Target, 1,4-dihydroxy-2-naphthoyl-CoA hydrolase from Synechocystis: MGTFTYERQVYLADTDGAGVVYFNQFLQMCHEAYESWLSSEHLSLQNIISVGDFALPLVHASIDFFAPAHCGDRLLVNLTITQASAHRFCCDYEISQAESAQLLARAQTHHVCIALPERKKAPLPQPWQTAICDLDHP

Starting antibody Fv: VH: QVQLVQSGAEVKKPGSSVKVSCKASGYTFTNSNLHWVRQAPGQGLEWIGVIFLHLDTAAYNQKFKGRATITADKSTSTAYMELSSLRSEDTAVYYCARSYDYSRDPGDRRTVWGQGTLVTVSS VL: QIQLTQSPSSLSASVGDRVTITCSASSSVFYIYWYQQKPGKAPKAWIYKTNKLESGVPSRFSGSGSGTDYTLTISSLQPEDFATYYCQQGLPVNVTFGGGTKVEIK

This is the structural model for those sequences.
Amino acid sequence: MGTFTYERQVYLADTDGAGVVYFNQFLQMCHEAYESWLSSEHLSLQNIISVGDFALPLVHASIDFFAPAHCGDRLLVNLTITQASAHRFCCDYEISQAESAQLLARAQTHHVCIALPERKKAPLPQPWQTAICDLDHP
Amino acid sequence: QVQLVQSGAEVKKPGSSVKVSCKASGYTFTNSNLHWVRQAPGQGLEWIGVIFLHLDTAAYNQKFKGRATITADKSTSTAYMELSSLRSEDTAVYYCARSYDYSRDPGDRRTVWGQGTLVTVSS
Amino acid sequence: QIQLTQSPSSLSASVGDRVTITCSASSSVFYIYWYQQKPGKAPKAWIYKTNKLESGVPSRFSGSGSGTDYTLTISSLQPEDFATYYCQQGLPVNVTFGGGTKVEIK
Repeated sequence: MGTFTYERQVYLADTDGAGVVYFNQFLQMCHEAYESWLSSEHLSLQNIISVGDFALPLVHASIDFFAPAHCGDRLLVNLTITQASAHRFCCDYEISQAESAQLLARAQTHHVCIALPERKKAPLPQPWQTAICDLDHP
Repeated sequence: QVQLVQSGAEVKKPGSSVKVSCKASGYTFTNSNLHWVRQAPGQGLEWIGVIFLHLDTAAYNQKFKGRATITADKSTSTAYMELSSLRSEDTAVYYCARSYDYSRDPGDRRTVWGQGTLVTVSS
Repeated sequence: QIQLTQSPSSLSASVGDRVTITCSASSSVFYIYWYQQKPGKAPKAWIYKTNKLESGVPSRFSGSGSGTDYTLTISSLQPEDFATYYCQQGLPVNVTFGGGTKVEIK
């Protein structure tokens, strides 16, 4: 089984007036982990956008919160991907304190591959299929 | 062939420390995570912690915070777990186990466990 | 930490029986992983991501569940299935295990 781990320090700008990471910033950290994983696979959202022959719209997102994080904390964002069909995959995220392993948040996103300009469901292109299979398979 | 080979059994006195080694072979050491799990006689499994070898970062079960230290030597592909201030209830078989991070290693990608190391704490 | 409660703690069944083991989580989890352990051996990964069989696991094994309630089922018990089965949640951090279910063949 495979996961991708992204280490992220909490900066002052991530926190709200109560001194804790604001909920949307946890989702931003999840997205950073996703992009970091793509970079490690030599895939690029910028390239997908500029070519424009397919898109990976997000069709569902959820997040549960368990504990706060504060400026200066070091976090681990763990990404697991499950392919649900030839055109759909799910990203599961767990955000934890790096030293204590305390669970801070869990998030899930669902993505669908569509062909452009038609906006019809399409199979993931081969480089993406291979990258997702590697994380899905143990 | 992916393998995790652990150091031999140890007998320790209360209050001392133990350091168990886990030597990995058959894959790129830094492309996976190494866990430590223990099992007391007749009991279930208990997670101690994990080291993320590509980040040089370890995370621990809160129960062992301050007593457990997980390290690695990349030049020898060996991970270590040190448990200090030993008590009789620390008597257990200690396992290392591999999980993938994101690797396309040519070897087996399954979770692999070491053979276990019995640590006995007695007066 | 999320507590996992396995039920039953042990069972005896005959070859050919359908066996069901449950794993209840104290709060919702994404996935449950299952391990098989035989006496004197390290655990073996058996089922991952709730319902996916590891390579080499016989098709008589299946996993199901969501939220807090998960099961491992053996459709027709065989002599080689005598073992203790553990559920696990969390990976790679916040890992917890169930207490185990010992399966004995009559």

The site spans the target's N-terminal stretch from Met1 to Glu7, strands carrying Leu76, Thr82, Asp92, Glu94 and Arg106, and the C-terminal tail from Asp134 to Pro138. Antibody residues are marked heavy or light and numbered sequentially along each chain; unmarked residues are the target's. All structures and binding outcomes here are computed, and none is measured. Each step mutates the template, the best design so far, which changes only when a variant outranks it.

## Step 1: heavy Tyr100→Ser + light Phe30→Gln

Heavy Tyr100 in CDR-H3 pairs its backbone with Met1 and Thr3 and rests against Met1, Gly2 and Pro138. Light Phe30 in CDR-L1 covers Asp92 and Arg106 through Gln108. The pair is a predicted loss for binding. The variant cannot be placed reliably; lost aromatic surface may be responsible, but neither mutation is tested alone.

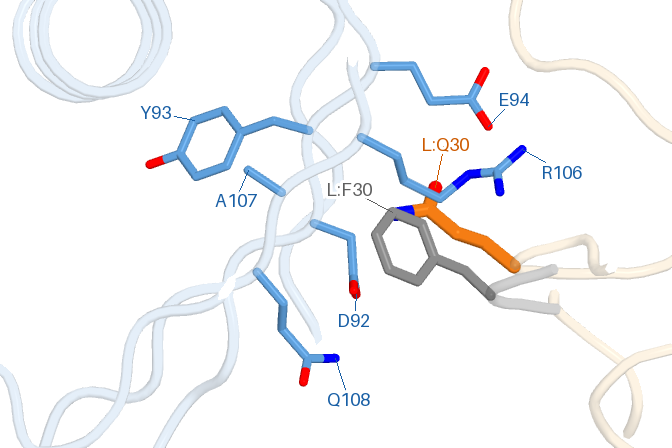
Light Phe30→Gln, with the old side chain gray, the new one orange, and target residues including Asp92, Glu94 and Arg106 blue. Here and below, any dashes link polar atoms that lie close in one sampled model; the text goes by what most predictions agree on, which may be fewer bonds.

## Step 2: heavy Leu55→Thr

Heavy Leu55 in CDR-H2 leans on Thr5. The short version for this mutation: likely worse binding. No dependable binding geometry emerges, perhaps because threonine is too short and polar to replace leucine's nonpolar contact.

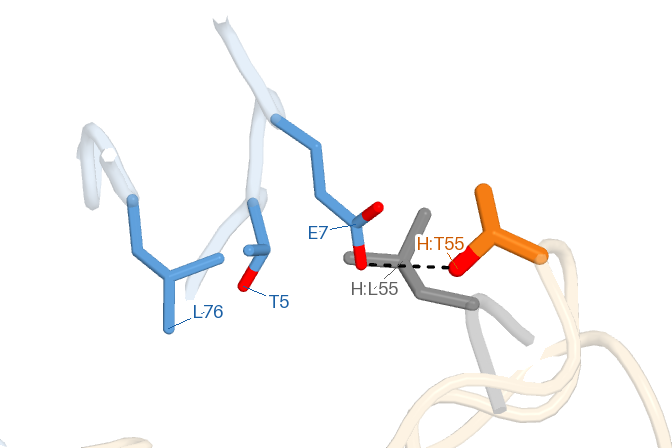
Heavy Leu55→Thr beside target Thr5, Glu7 and Leu76.

## Step 3: heavy Phe52→His

Heavy Phe52 in CDR-H2 lies across Thr5 and Leu76. With histidine, the modelled complex seems more loosely bound. Its arrangement is uncertain, but a smaller, polar ring plausibly suits these methyl-bearing side chains less well.

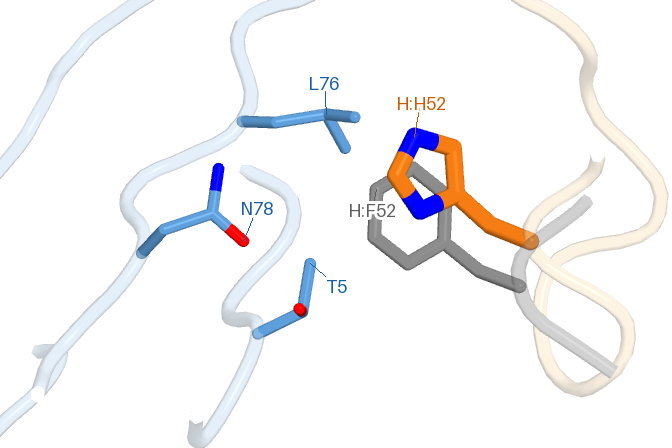
Heavy Phe52→His with target Thr5, Leu76 and Asn78.

## Step 4: heavy Asp101→Glu

Heavy Asp101 in CDR-H3 hydrogen-bonds to the Thr5 backbone. Here's the takeaway: predicted binding improves. Glutamate keeps that bond, adds one to the Thr5 side chain, and lies against Phe4 and Thr5. The extra methylene probably supplies reach without changing the charge. The mutation joins the template.

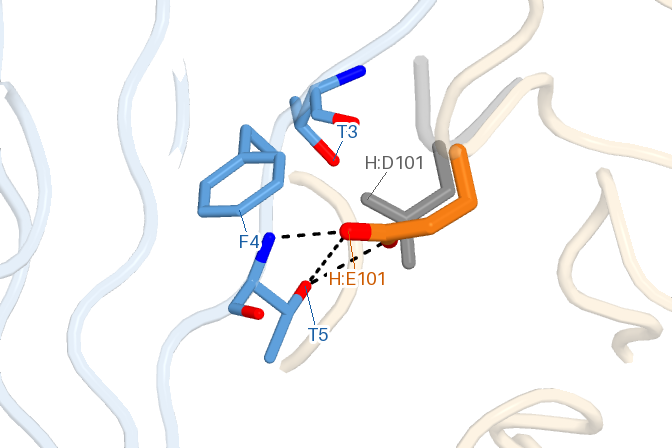
Heavy Asp101→Glu alongside target Thr3, Phe4 and Thr5.

## Step 5: heavy His54→Arg

Heavy His54 in CDR-H2 only grazes Thr5. Benchmarked against the template, the arginine variant ranks higher for predicted binding. Arginine meets Phe4 and hydrogen-bonds to the Thr5 backbone, suggesting that a long donor spans a gap histidine cannot. It is carried forward.

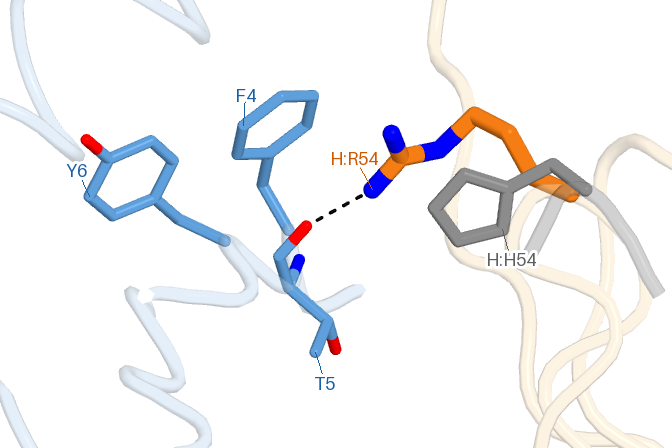
Heavy His54→Arg near target Phe4, Thr5 and Tyr6.

## Step 6: heavy Tyr102→Ala + light Phe30→Thr

Heavy Tyr102 in CDR-H3 touches Phe4 and Ser40, while light Phe30 now covers Asp92, Glu94, Arg106 and Ala107. If both mutations were made, binding would be expected to improve.

Heavy Ala102 fits against Phe4 and Leu135 and makes a backbone bond with Thr3, also seen in the starting design. Nearby, heavy Tyr100 gains a hydrogen bond to Asp134. Light Thr30 still touches Asp92 and hydrogen-bonds to Glu94 and Arg106. Less bulk may let CDR-H3 settle, and a hydroxyl may suit the charged patch, though the credit cannot be divided. Both enter the template.

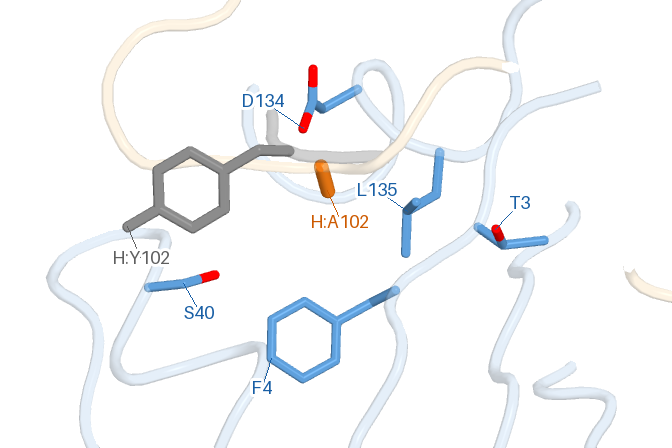
Heavy Tyr102→Ala among target Thr3, Phe4, Ser40, Asp134 and Leu135.

## Step 7: heavy Leu55→Glu + light Glu54→Asp

Heavy Leu55 sits against Thr5, and light Glu54 in CDR-L2 just brushes Pro138. Together the mutations are a large predicted loss for binding. The model finds no convincing placement. A carboxylate near Leu76 and acidic Glu7 could be unfavorable, although the light mutation may contribute.

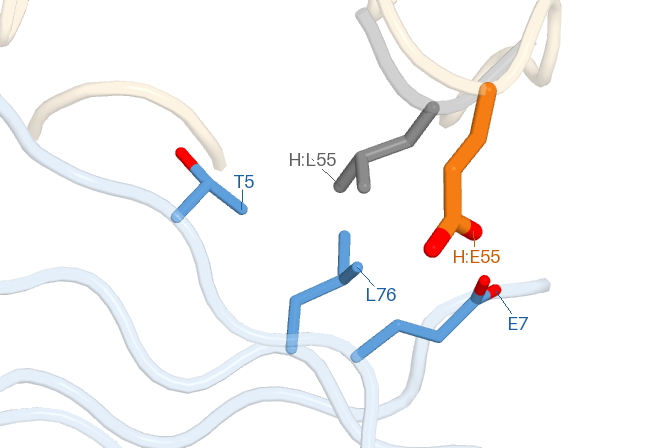
Heavy Leu55→Glu laid onto the earlier design's pose, with target Thr5, Glu7 and Leu76.

## Step 8: light Leu91→Arg

Light Leu91 in CDR-L3 nestles against Thr80 and Glu94, and its backbone hydrogen-bonds to Glu94. In short, much worse binding is predicted. Arginine contacts Met1 instead, and light Thr30 also loses its bond to Glu94. Despite the nearby acid, the space apparently cannot accommodate this long, charged side chain.

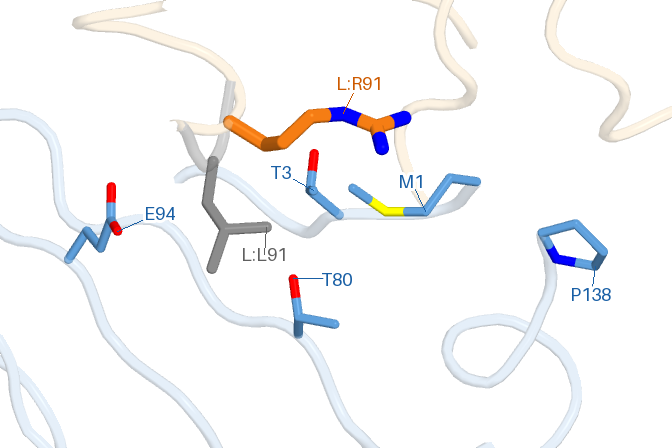
Light Leu91→Arg with target Met1, Thr80 and Glu94.

## Step 9: heavy Leu55→Asn + light Val93→Asn

Heavy Leu55 contacts Thr5, and light Val93 in CDR-L3 contacts Ser96 and Ala101. With two asparagines, the modelled complex seems far more loosely bound. Its contacts cannot be trusted, but both mutations put amides where nonpolar groups sat, probably making burial more costly.

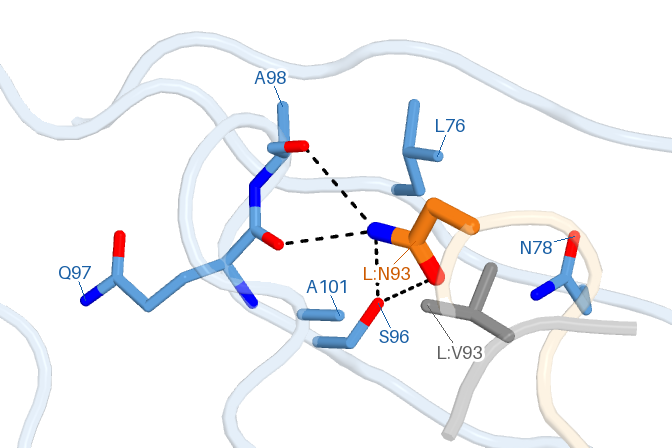
Light Val93→Asn near target Leu76, Asn78, Ser96 and Ala101.

## Step 10: heavy Arg54→Leu + light Tyr33→Ile

Heavy Arg54 engages Phe4 and the Thr5 backbone, while light Tyr33 in CDR-L1 rests on Met1. The takeaway: predicted binding deteriorates sharply. No clear docking results. Leucine cannot donate arginine's hydrogen bond and isoleucine may fall short of Met1; either could matter.

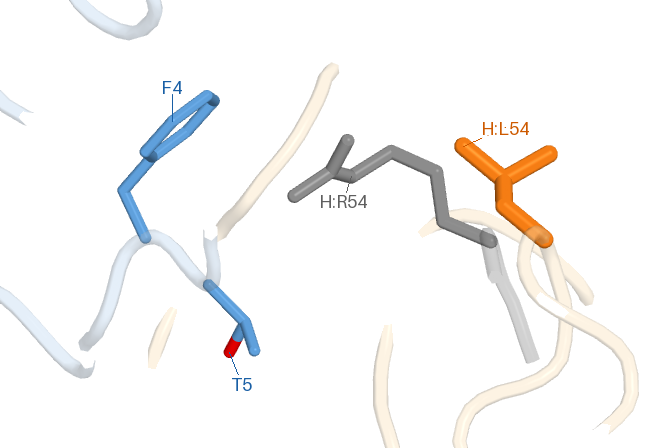
Heavy Arg54→Leu laid onto the earlier design's pose, beside target Phe4 and Thr5.

## Step 11: light Thr30→Tyr + light Lys49→Gln

Light Thr30 bonds to Glu94 and Arg106. Light Lys49 in CDR-L2 hydrogen-bonds to Thr80, Thr82 and the backbones of Ile81 and Leu135, and forms a salt bridge with Asp136. Against the template, this variant ranks far lower for predicted binding. Its position is unresolved. Removing the charge from that polar network may hurt, as may returning a bulky ring to CDR-L1.

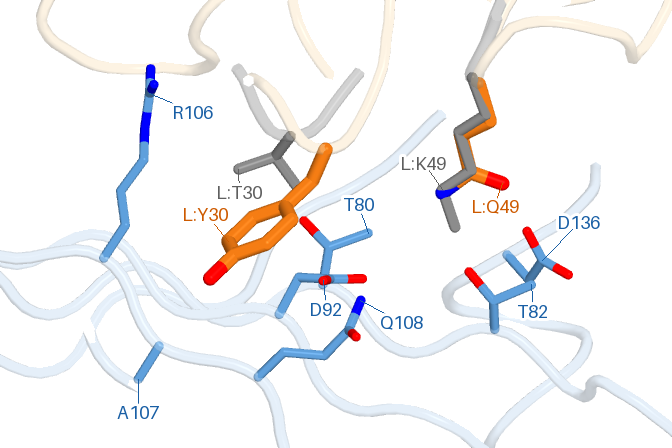
Light Thr30→Tyr + light Lys49→Gln with target Thr80, Thr82, Asp92, Arg106 and Asp136.

## Step 12: heavy Ala58→Tyr

Heavy Ala58 in CDR-H2 scarcely reaches Ala98. If this mutation were made, binding would be expected to stay about the same. Tyrosine only skims Arg74 and Ala98, so the position seems peripheral, despite added packing elsewhere on Glu7 and Met1. The template keeps alanine.

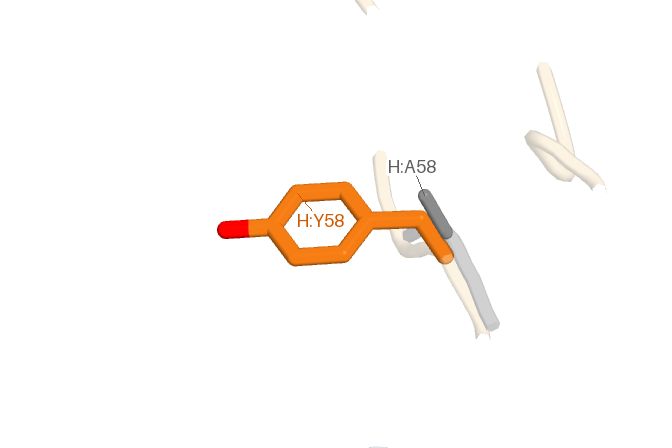
Heavy Ala58→Tyr, with no target residue close enough to draw.

## Step 13: heavy Phe52→Trp

Heavy Phe52 covers Thr5 and Leu76. Tryptophan is a predicted loss for binding. It keeps both contacts and even hydrogen-bonds to Thr5, but heavy Glu101 loses its packing on Thr5 and heavy Trp47 leaves Ala101. The larger ring may displace its neighbors.

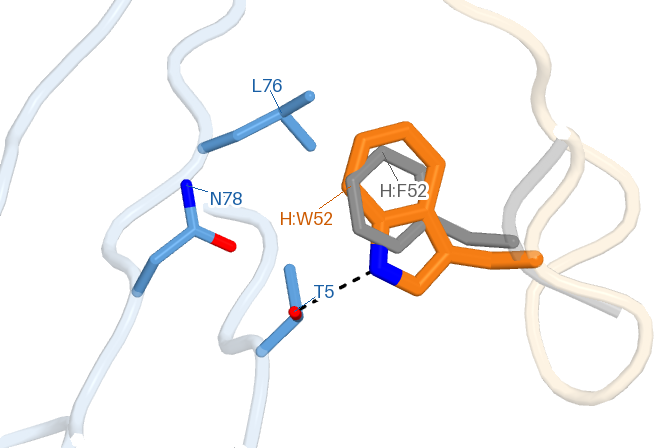
Heavy Phe52→Trp beside target Thr5, Leu76 and Asn78.

## Step 14: heavy Arg54→Ser + light Gly90→Ile

Heavy Arg54 reaches Phe4 and Thr5, whereas light Gly90 in CDR-L3 has only glancing contact with Met1 and Glu94. The short version of the prediction: much worse binding. The complex has no well-defined arrangement. Serine is probably too short to reach the strand, and isoleucine may crowd the loop, but the effects are not separated.

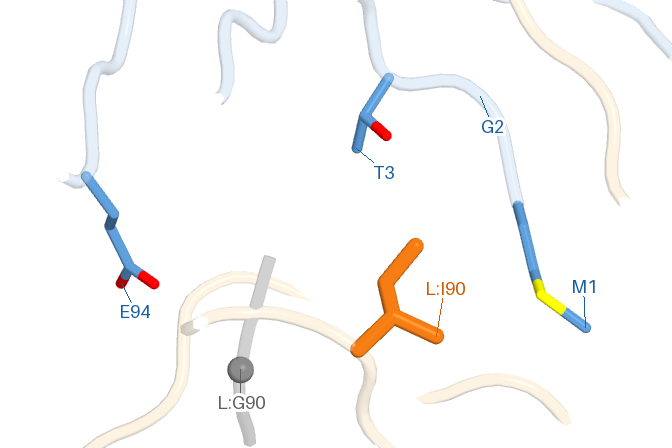
Light Gly90→Ile with target Met1, Gly2, Thr3 and Glu94.

## Step 15: light Lys52→Tyr + light Leu91→Asn

Light Lys52 in CDR-L2 forms a salt bridge with Asp136, and light Leu91 sits on Thr80 and Glu94. With both replaced, the modelled complex seems much more loosely bound. The tyrosine touches His137 in place of the salt bridge, and the asparagine merely brushes Met1 and Thr3. Lost charge pairing and lost strand packing may both count.

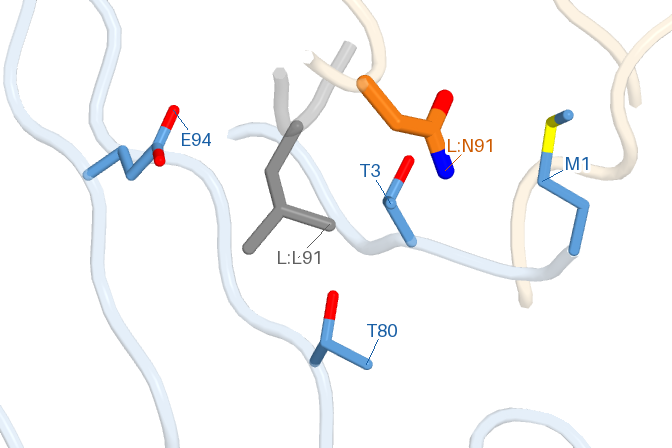
Light Leu91→Asn among target Met1, Thr3, Thr80 and Glu94.

## Step 16: light Tyr31→Ser

Light Tyr31 in CDR-L1 lies over Thr80 and Asp92 and hydrogen-bonds to Thr82 and Asp92. Here the takeaway is that predicted binding deteriorates greatly. Serine makes no lasting contact, and the bond from light Thr30 to Glu94 disappears. The ring probably both supplies surface and holds the hydroxyl within reach.

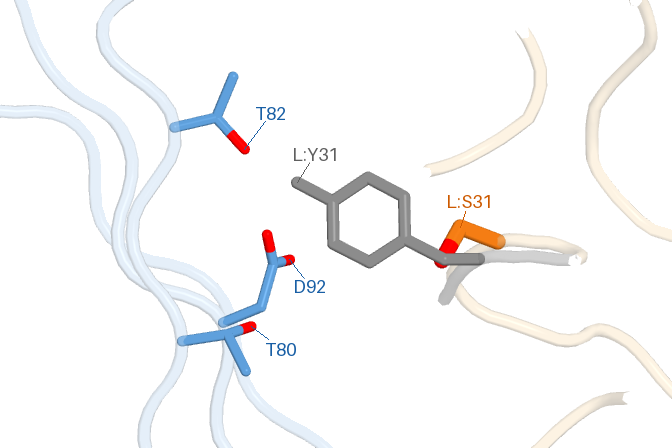
Light Tyr31→Ser near target Thr80, Thr82 and Asp92.

## Step 17: heavy Thr111→Gln + light Glu54→Trp

Heavy Thr111 in CDR-H3 hydrogen-bonds to the Met1 backbone, and light Glu54 hardly meets Pro138. Compared with the template, the variant ranks lower for predicted binding. Tryptophan contacts Met1 and Pro138, but glutamine finds no stable partner, and heavy Glu101 and heavy Ala102 both come off Phe4. The new surface apparently does not compensate for a disturbed CDR-H3.

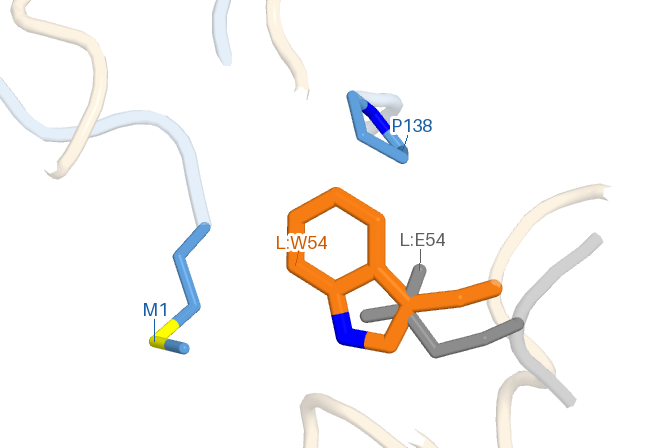
Light Glu54→Trp with target Met1 and Pro138.

## The best design

The step 6 design ranks highest, with far better predicted binding than the start. It carries heavy His54→Arg + heavy Asp101→Glu + heavy Tyr102→Ala + light Phe30→Thr, and its interface is modelled with confidence.

Final sequence: VH: QVQLVQSGAEVKKPGSSVKVSCKASGYTFTNSNLHWVRQAPGQGLEWIGVIFLRLDTAAYNQKFKGRATITADKSTSTAYMELSSLRSEDTAVYYCARSYEASRDPGDRRTVWGQGTLVTVSS VL: QIQLTQSPSSLSASVGDRVTITCSASSSVTYIYWYQQKPGKAPKAWIYKTNKLESGVPSRFSGSGSGTDYTLTISSLQPEDFATYYCQQGLPVNVTFGGGTKVEIK

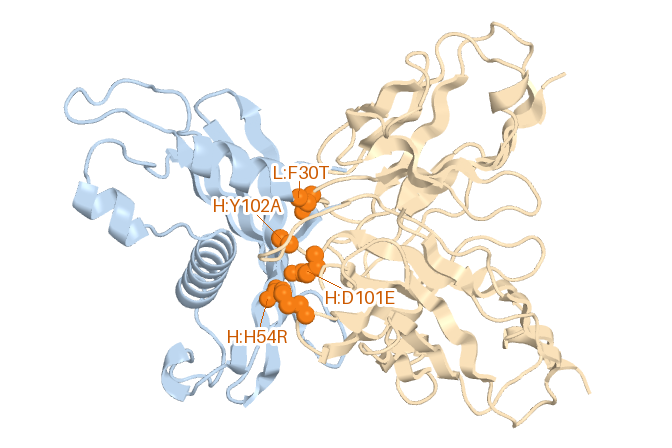
The whole final complex, with the target pale blue, the binder pale orange, and side chains that differ from the start as orange spheres.

## What this target wants

Along the target's N-terminal strand, the predictions favor backbone pairing through heavy Tyr100 and heavy Ala102, with long polar side chains, heavy Arg54 and heavy Glu101, reaching Phe4 and Thr5. Beside them, they favor nonpolar cover from heavy Phe52 and heavy Leu55.

On the neighboring strands, they favor light Tyr31 for its ring and hydroxyl, and light Leu91 for its nonpolar fit. Support for small heavy Ala102, hydrogen-bonding light Thr30, and positive charge from light Lys49 and light Lys52 near Asp136 comes only from paired mutations.

The predictions argue against polar replacements at heavy 55 or light 91, histidine or tryptophan at heavy 52, and a short side chain at light 31. They also caution against bulk that adds a local contact while loosening the hold of CDR-H3 on Phe4 and Thr5.